Designing a minibinder against a Nannocystis tyrosine phosphatase domain

A cysteine marks this site on the target, a tyrosine-specific protein phosphatase domain-containing protein from Nannocystis. In this enzyme family, that cysteine is the catalytic residue, and the loop following it cradles phosphate.

Target sequence: MGSYRLTWRALAGGHLAIGHKPGRDLRAALAESGCTHVLSLLAEHEGASAAIGTPLRLPLATAEPPPAGRSPEIRALFAELQALLAGGARIYIHCSAGLHRTGLITRALLRFLGPSRPGALARLAELREATAEAATEPRLQWGEQFAGPDAPTGG

Starting binder, 94 residues: DEELEAIFAAIEAASDAVLAIGDPDAREAYYSALAENLANHPDGEIREELVLRFLSHISRRVSPIQFEVYSALLFDDLDEKSAEKVRRRWEEQQ

Predicted complex (target, then binder):
Amino acid sequence: MGSYRLTWRALAGGHLAIGHKPGRDLRAALAESGCTHVLSLLAEHEGASAAIGTPLRLPLATAEPPPAGRSPEIRALFAELQALLAGGARIYIHCSAGLHRTGLITRALLRFLGPSRPGALARLAELREATAEAATEPRLQWGEQFAGPDAPTGG
Amino acid sequence: DEELEAIFAAIEAASDAVLAIGDPDAREAYYSALAENLANHPDGEIREELVLRFLSHISRRVSPIQFEVYSALLFDDLDEKSAEKVRRRWEEQQ
């Protein structure tokens, strides 16, 4: 029967973890492990995430690929996350169960940070196997737009 | 008893409607919200029964990996005493 195990993976100079919306025990684990930032993907009507570290938000109503008009916003967020990771940040990303919306965004972020298409999916599985197993081809394909050429060059 | 059966009949009907749509995002939202609400039910004996029924319900409807995910979310909020009783009773029924 289930228990969530918070697992930090080294990435881009910092650490990343993914999972479900933090409840009592996970909030304590995040604080004890030095989480610096929480990125909530919860829609506005789903309420606020727990106050752990510095809050970040990218509200998503579904895990369907977002409209193209949102890509600049997401790209800017990815650049911010990259800078935070380079500074040693420990970032936790979640939606409700940490499966579909979390998988969509985290896999796209991994492509942005450098890993190849198959490498990003493998890295997602290392973060959370259940999240990688929930991935679908249209969502993986959507994330390809963020690969390499759009990575921040400094500044 | 009658309160528990009425609560769970409503839960099952809503679950079946969500499953019939075939939308994984709707299922995730429903089961996540339900798990949180049941873990925080104010009456400890009702909470334990509802949680056990929820676990039985999803064990027959979601993959083993998804069962681990939703049960982990449930136990994240469930008080330690209730969690111990639920785990013991679940193991006895398996």

Every structure and binding outcome here is computed, and none is measured. Each trial makes substitutions in the reference, meaning the best binder so far.

1. Do D25K, L73S and R87M cost us any binding? Result: Yes, predicted binding falls sharply. In the reference, binder D25 forms a salt bridge with target R139 and a hydrogen bond to the target A63 backbone, while binder L73 and R87 lie against target H20 and M1, respectively. Lysine may be repelled by R139, but the variant cannot be placed reliably, and no one substitution can be blamed.

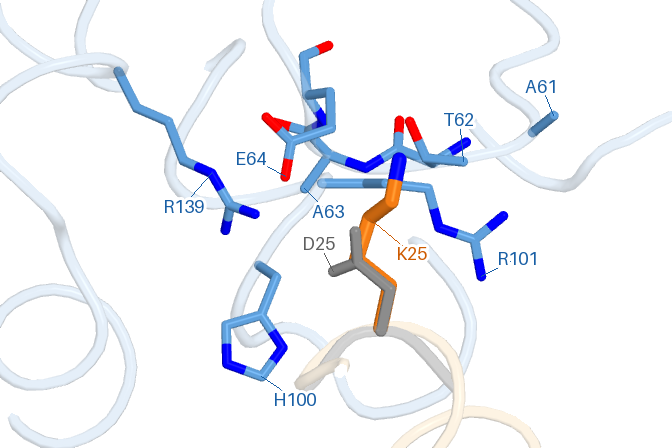
D25K overlaid on the earlier pose near target A63, E64 and R139, with the old side chain gray, the new one orange and target residues blue. In every panel, a dashed line is a polar contact in that particular model; the text goes by what most predictions agree on, which may be fewer bonds.

2. Can we order E28K with E36K without worrying about binding? Result: No, binding is expected to drop steeply. Binder E28, on helix 2, hydrogen-bonds to target S96, H100 and the A97 backbone, while binder E36 grazes target K21. The variant has no dependable bound structure. A loop shaped for phosphate plausibly rejects lysine, though both charge reversals could contribute.

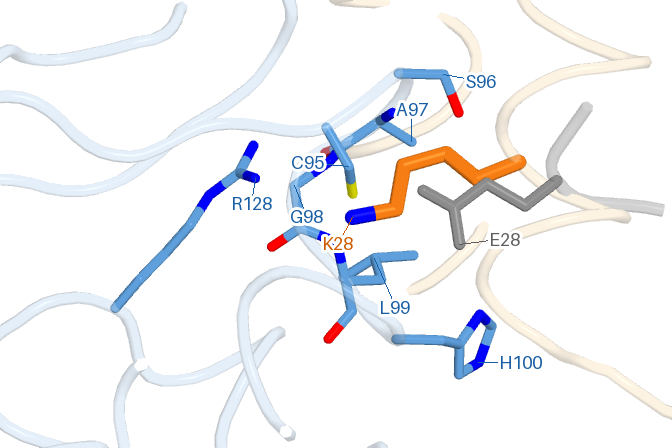
E28K overlaid on the earlier pose beside target S96, A97 and H100.

3. True or false: E28F with W90Q would cost some binding. Result: True, and the predicted loss is large. Phenylalanine cannot make the hydrogen bonds of binder E28, and glutamine removes the broad ring resting on target M1. Either loss may matter, and no trustworthy placement emerges to separate them.

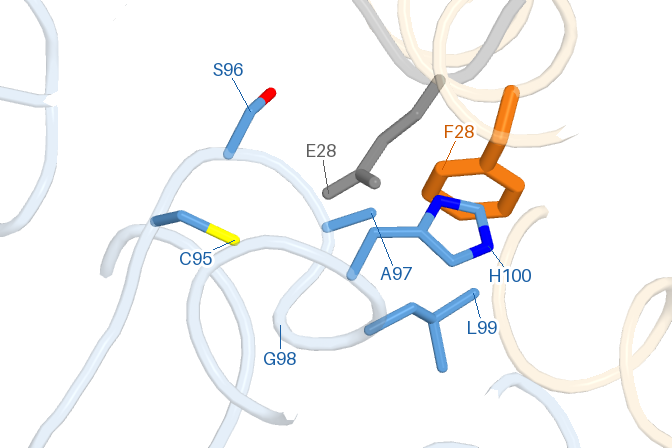
E28F beside target residues C95 through H100.

4. Is the F67R, D79L, R87I variant a poorer binder than the reference? Result: Yes, it is predicted to be far poorer. Binder F67 and R87 both touch target M1, and neither replacement keeps a steady contact. Binder position 79 only brushes target R24, before and after. Lost packing around the methionine is one possible cause, but D79L cannot be excluded.

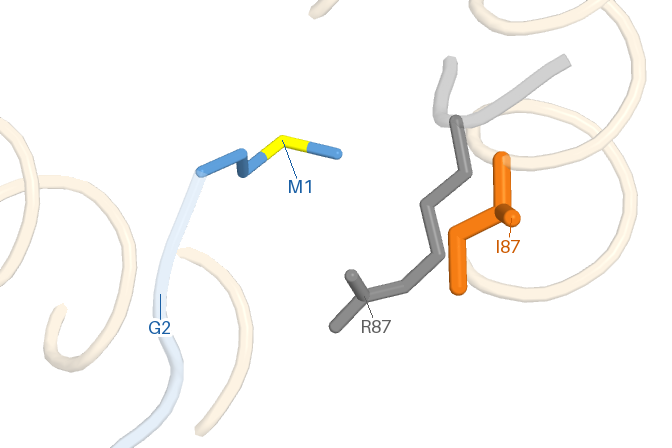
R87I near target M1 and G2.

5. Do E68N, A72E and L73T, all on helix 4, cost us anything? Result: Yes, much of the predicted binding is lost. Binder E72 gains a salt bridge with target R128 and hydrogen bonds to the backbone of target S3 and Y4. However, binder N68 and L55 lose target M1, binder T73 scarcely reaches target H20, and binder D25 loses its bridge to target R139. These losses seem to outweigh the gains.

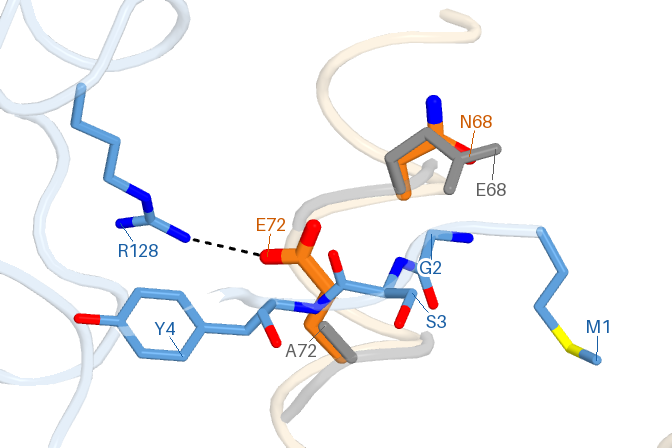
A72E and E68N with target M1 through Y4 and R128.

6. Can we safely order A72E with L73V? Result: Yes, predicted binding improves, and this becomes the reference. Binder E72 keeps alanine's contacts with target S3 and Y4, adds target G2 and pairs with target R128. Binder V73 stays against target H20, and binder E36 gains a salt bridge to target K21. The contrast with trial 5 suggests that the trouble there lies in E68N, the polar threonine at 73, or both.

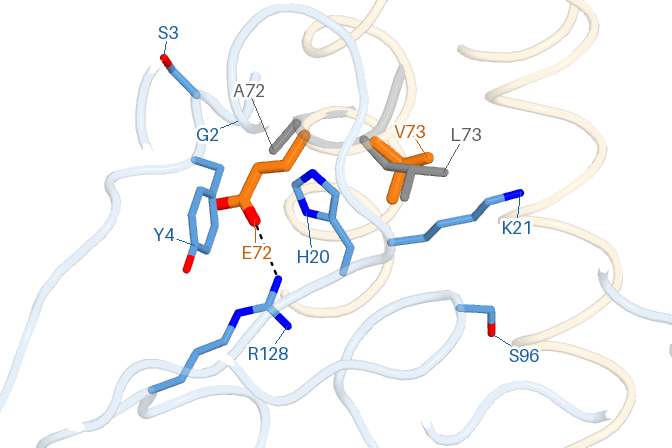
A72E and L73V with target S3, Y4, H20, K21 and R128.

7. True or false: D79S would cost some binding. Result: True, modelled binding falls a long way. This binder loop residue only skims target R24, as either aspartate or serine, so the contacts do not explain the result. The acid might attract the arginine from a distance or steady the loop.

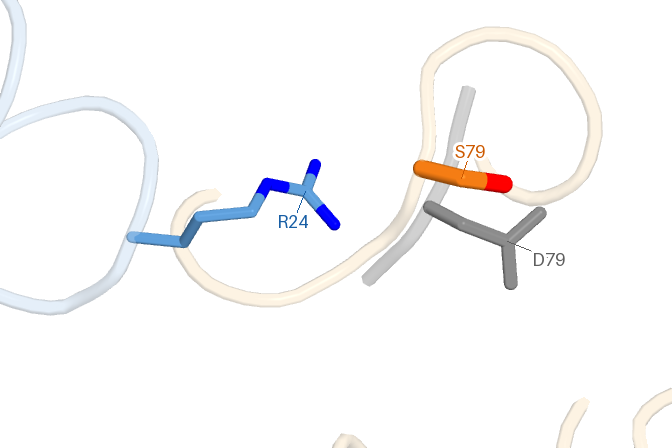
D79S beside target R24.

8. Is the P24L, E72K variant a poorer binder than the reference? Result: Yes, a much poorer one in the prediction. Binder L24 settles on target H100, which proline hardly reaches. But binder K72 gives up the target R128 salt bridge and the packing on target G2, S3 and Y4, while binder E68 and S71 lose their hydrogen bonds to G2. Placing a positive charge near arginine is the likelier cause, though it is not tested alone.

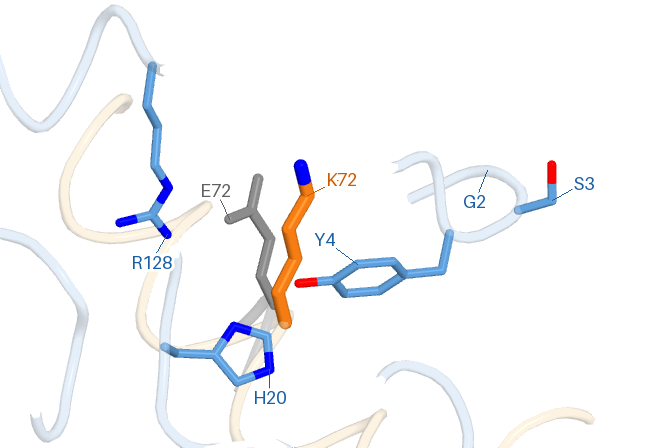
E72K with target G2, S3, Y4, H20 and R128.

9. Do P24H, V69L and D79E cost us any binding? Result: Yes, the computed loss is severe. In the reference, binder V69 fits against target A97 and L99, while the other two positions make only glancing contact. Leucine may crowd that spot, but position 79 is already known to be sensitive, and there is no reliable complex to inspect.

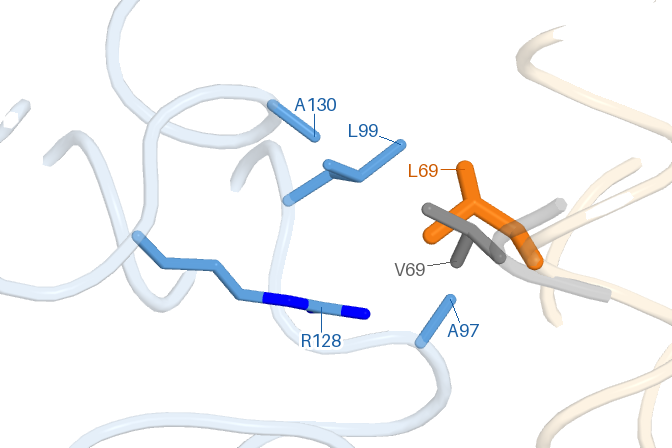
V69L among target A97, L99, R128 and A130.

10. Can we order D76K without risking binding? Result: No, predicted binding drops heavily, leaving no convincing bound arrangement. Binder D76, late in helix 4, hydrogen-bonds to target H20 and the backbone of target G23, D25 and L26. Backbone NH groups exposed at the start of a helix generally welcome a carboxylate. That probably explains why aspartate suits this spot better than lysine, despite the nearby negative charge of target D25.

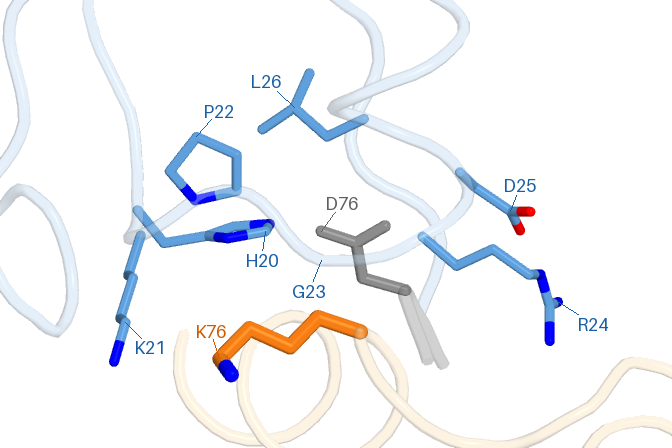
D76K beside target residues H20 through L26.

11. True or false: E28D would cost some binding. Result: False; predicted binding rises, and D28 enters the reference. The shorter acid still touches target A97 and hydrogen-bonds to target H100, but gives up glutamate's bonds to the target backbone. Binder D25 also loses its close approach to the like-charged target E64. That relief may help, although the contacts offer no clear explanation.

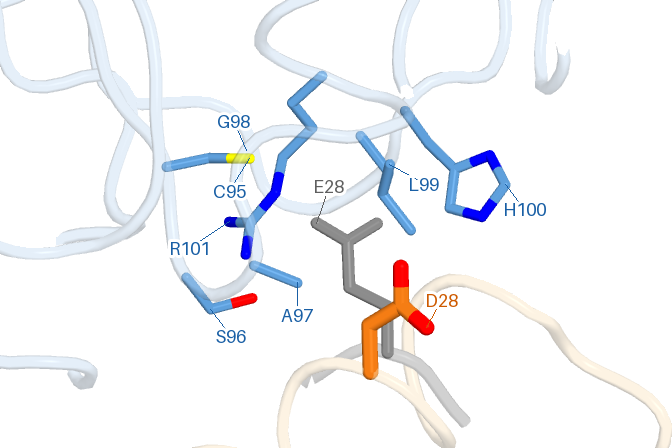
E28D beside target residues C95 through R101.

12. Is the S32A variant a poorer binder than the reference? Result: No, it is predicted to be about equivalent, and the reference stays. Alanine rests on target S96 just as serine does, so the hydroxyl appears dispensable here. Elsewhere, binder E68 loses its hydrogen bond to target G2 at no evident cost.

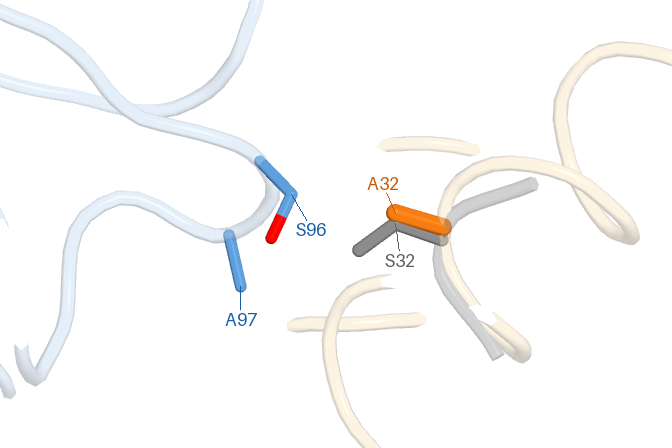
S32A with target S96 and A97.

13. Do D28E and A39G cost us anything? Result: Yes, predicted binding is far weaker. Binder E28 keeps the contacts with target A97 and H100 and adds a bond to the A97 backbone, while binder position 39 has no steady contact either way. Binder D25 again approaches target E64, and binder D76 loses packing against target H20. Undoing trial 11 may hurt, and glycine may also loosen helix 2.

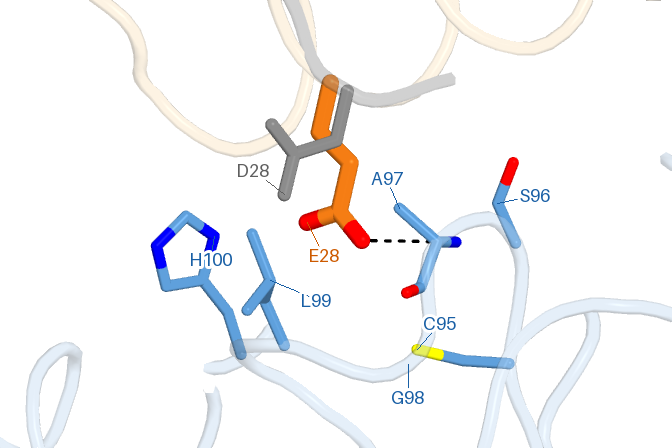
D28E beside target S96, A97 and H100.

14. Can we order E68M with R87K without worry? Result: Yes, binding is expected to hold about steady, though neither substitution is carried forward. Binder K87 touches target M1 as arginine does. Binder M68 abandons target M1 and G2 for a faint touch on target A130, and binder S71 and E72 also lose contacts with G2. Those contacts appear expendable in this setting.

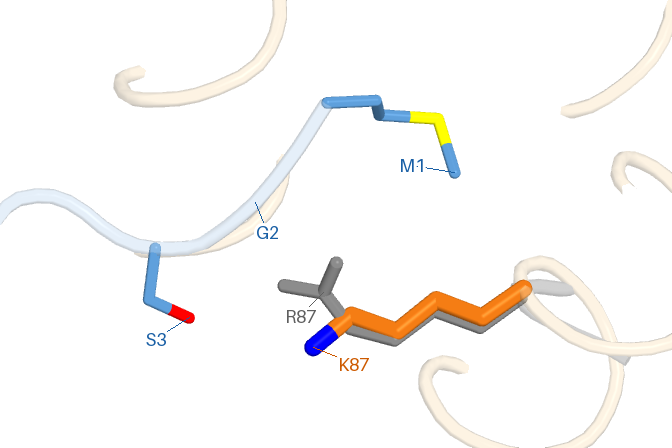
R87K near target M1, G2 and S3.

15. True or false: D16A, D28E and A29R would cost some binding. Result: False; modelled binding improves, and all three join the reference. Binder E28 now hydrogen-bonds to target S96, H100 and the backbone from A97 through H100, much as a phosphate might. Binder R29 lies against target R101 despite their like charges, where alanine only grazes target E46 and S96. Binder position 16 stays off the interface. Since D28E also appears in trial 13, its value seems to depend on its companions, and none earns sole credit.

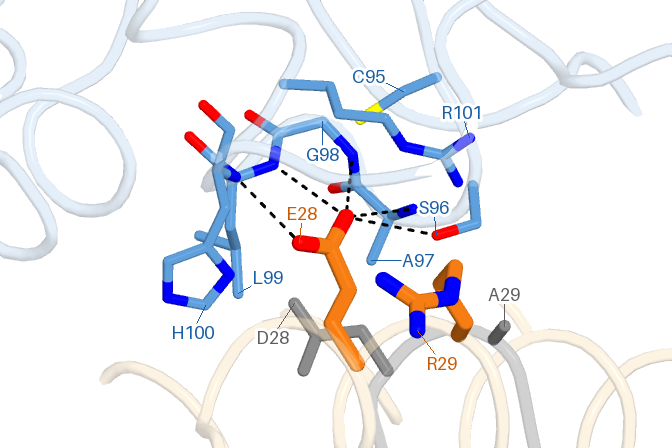
D28E and A29R beside target residues C95 through R101.

16. Is the F75L, D79S variant a poorer binder than the reference? Result: Yes, it is predicted to be poorer. Binder F75 covers target M1 and G2, whereas leucine reaches only M1. Binder D77 and R87 lose hydrogen bonds to the backbone of target R24 and M1, respectively. Binder S79 still just skims R24, but D79S alone is harmful in trial 7, so leucine need not be at fault.

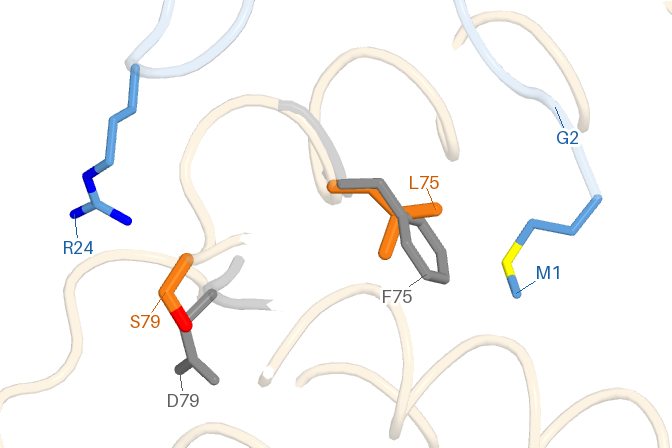
F75L and D79S with target M1, G2 and R24.

The best design overall comes from trial 15. It carries D16A, A29R, A72E and L73V, and is predicted to bind far better than the start.

Final sequence: DEELEAIFAAIEAASAAVLAIGDPDARERYYSALAENLANHPDGEIREELVLRFLSHISRRVSPIQFEVYSEVLFDDLDEKSAEKVRRRWEEQQ

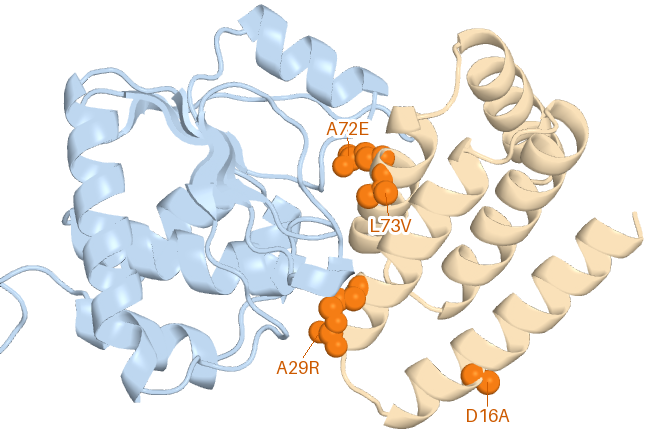
The final complex, with the target pale blue, the binder pale orange and side chains that differ from the start as orange spheres.

So what does this target want? The predictions favor well-placed acids on the binder: one at 28 for the phosphate-binding loop, glutamate at 72 for target R128, and aspartate at 76 for target H20 and the nearby backbone. Either acid can serve at 28, depending on the surrounding sequence. They also favor keeping binder D79, despite its faint contact.

Around those acids, the favored design has compact hydrophobic valines at 69 and 73 against target A97, L99 and H20, and it surrounds target M1 with binder L55, F67, F75 and W90. Binder positions 32, 68 and 87 tolerate some change. The clearest predicted liabilities are lysine at 76 and serine at 79. Lysine at 25, 28 or 72 and stripping the aromatic rings from around target M1 also look best avoided, though that evidence comes from combined substitutions.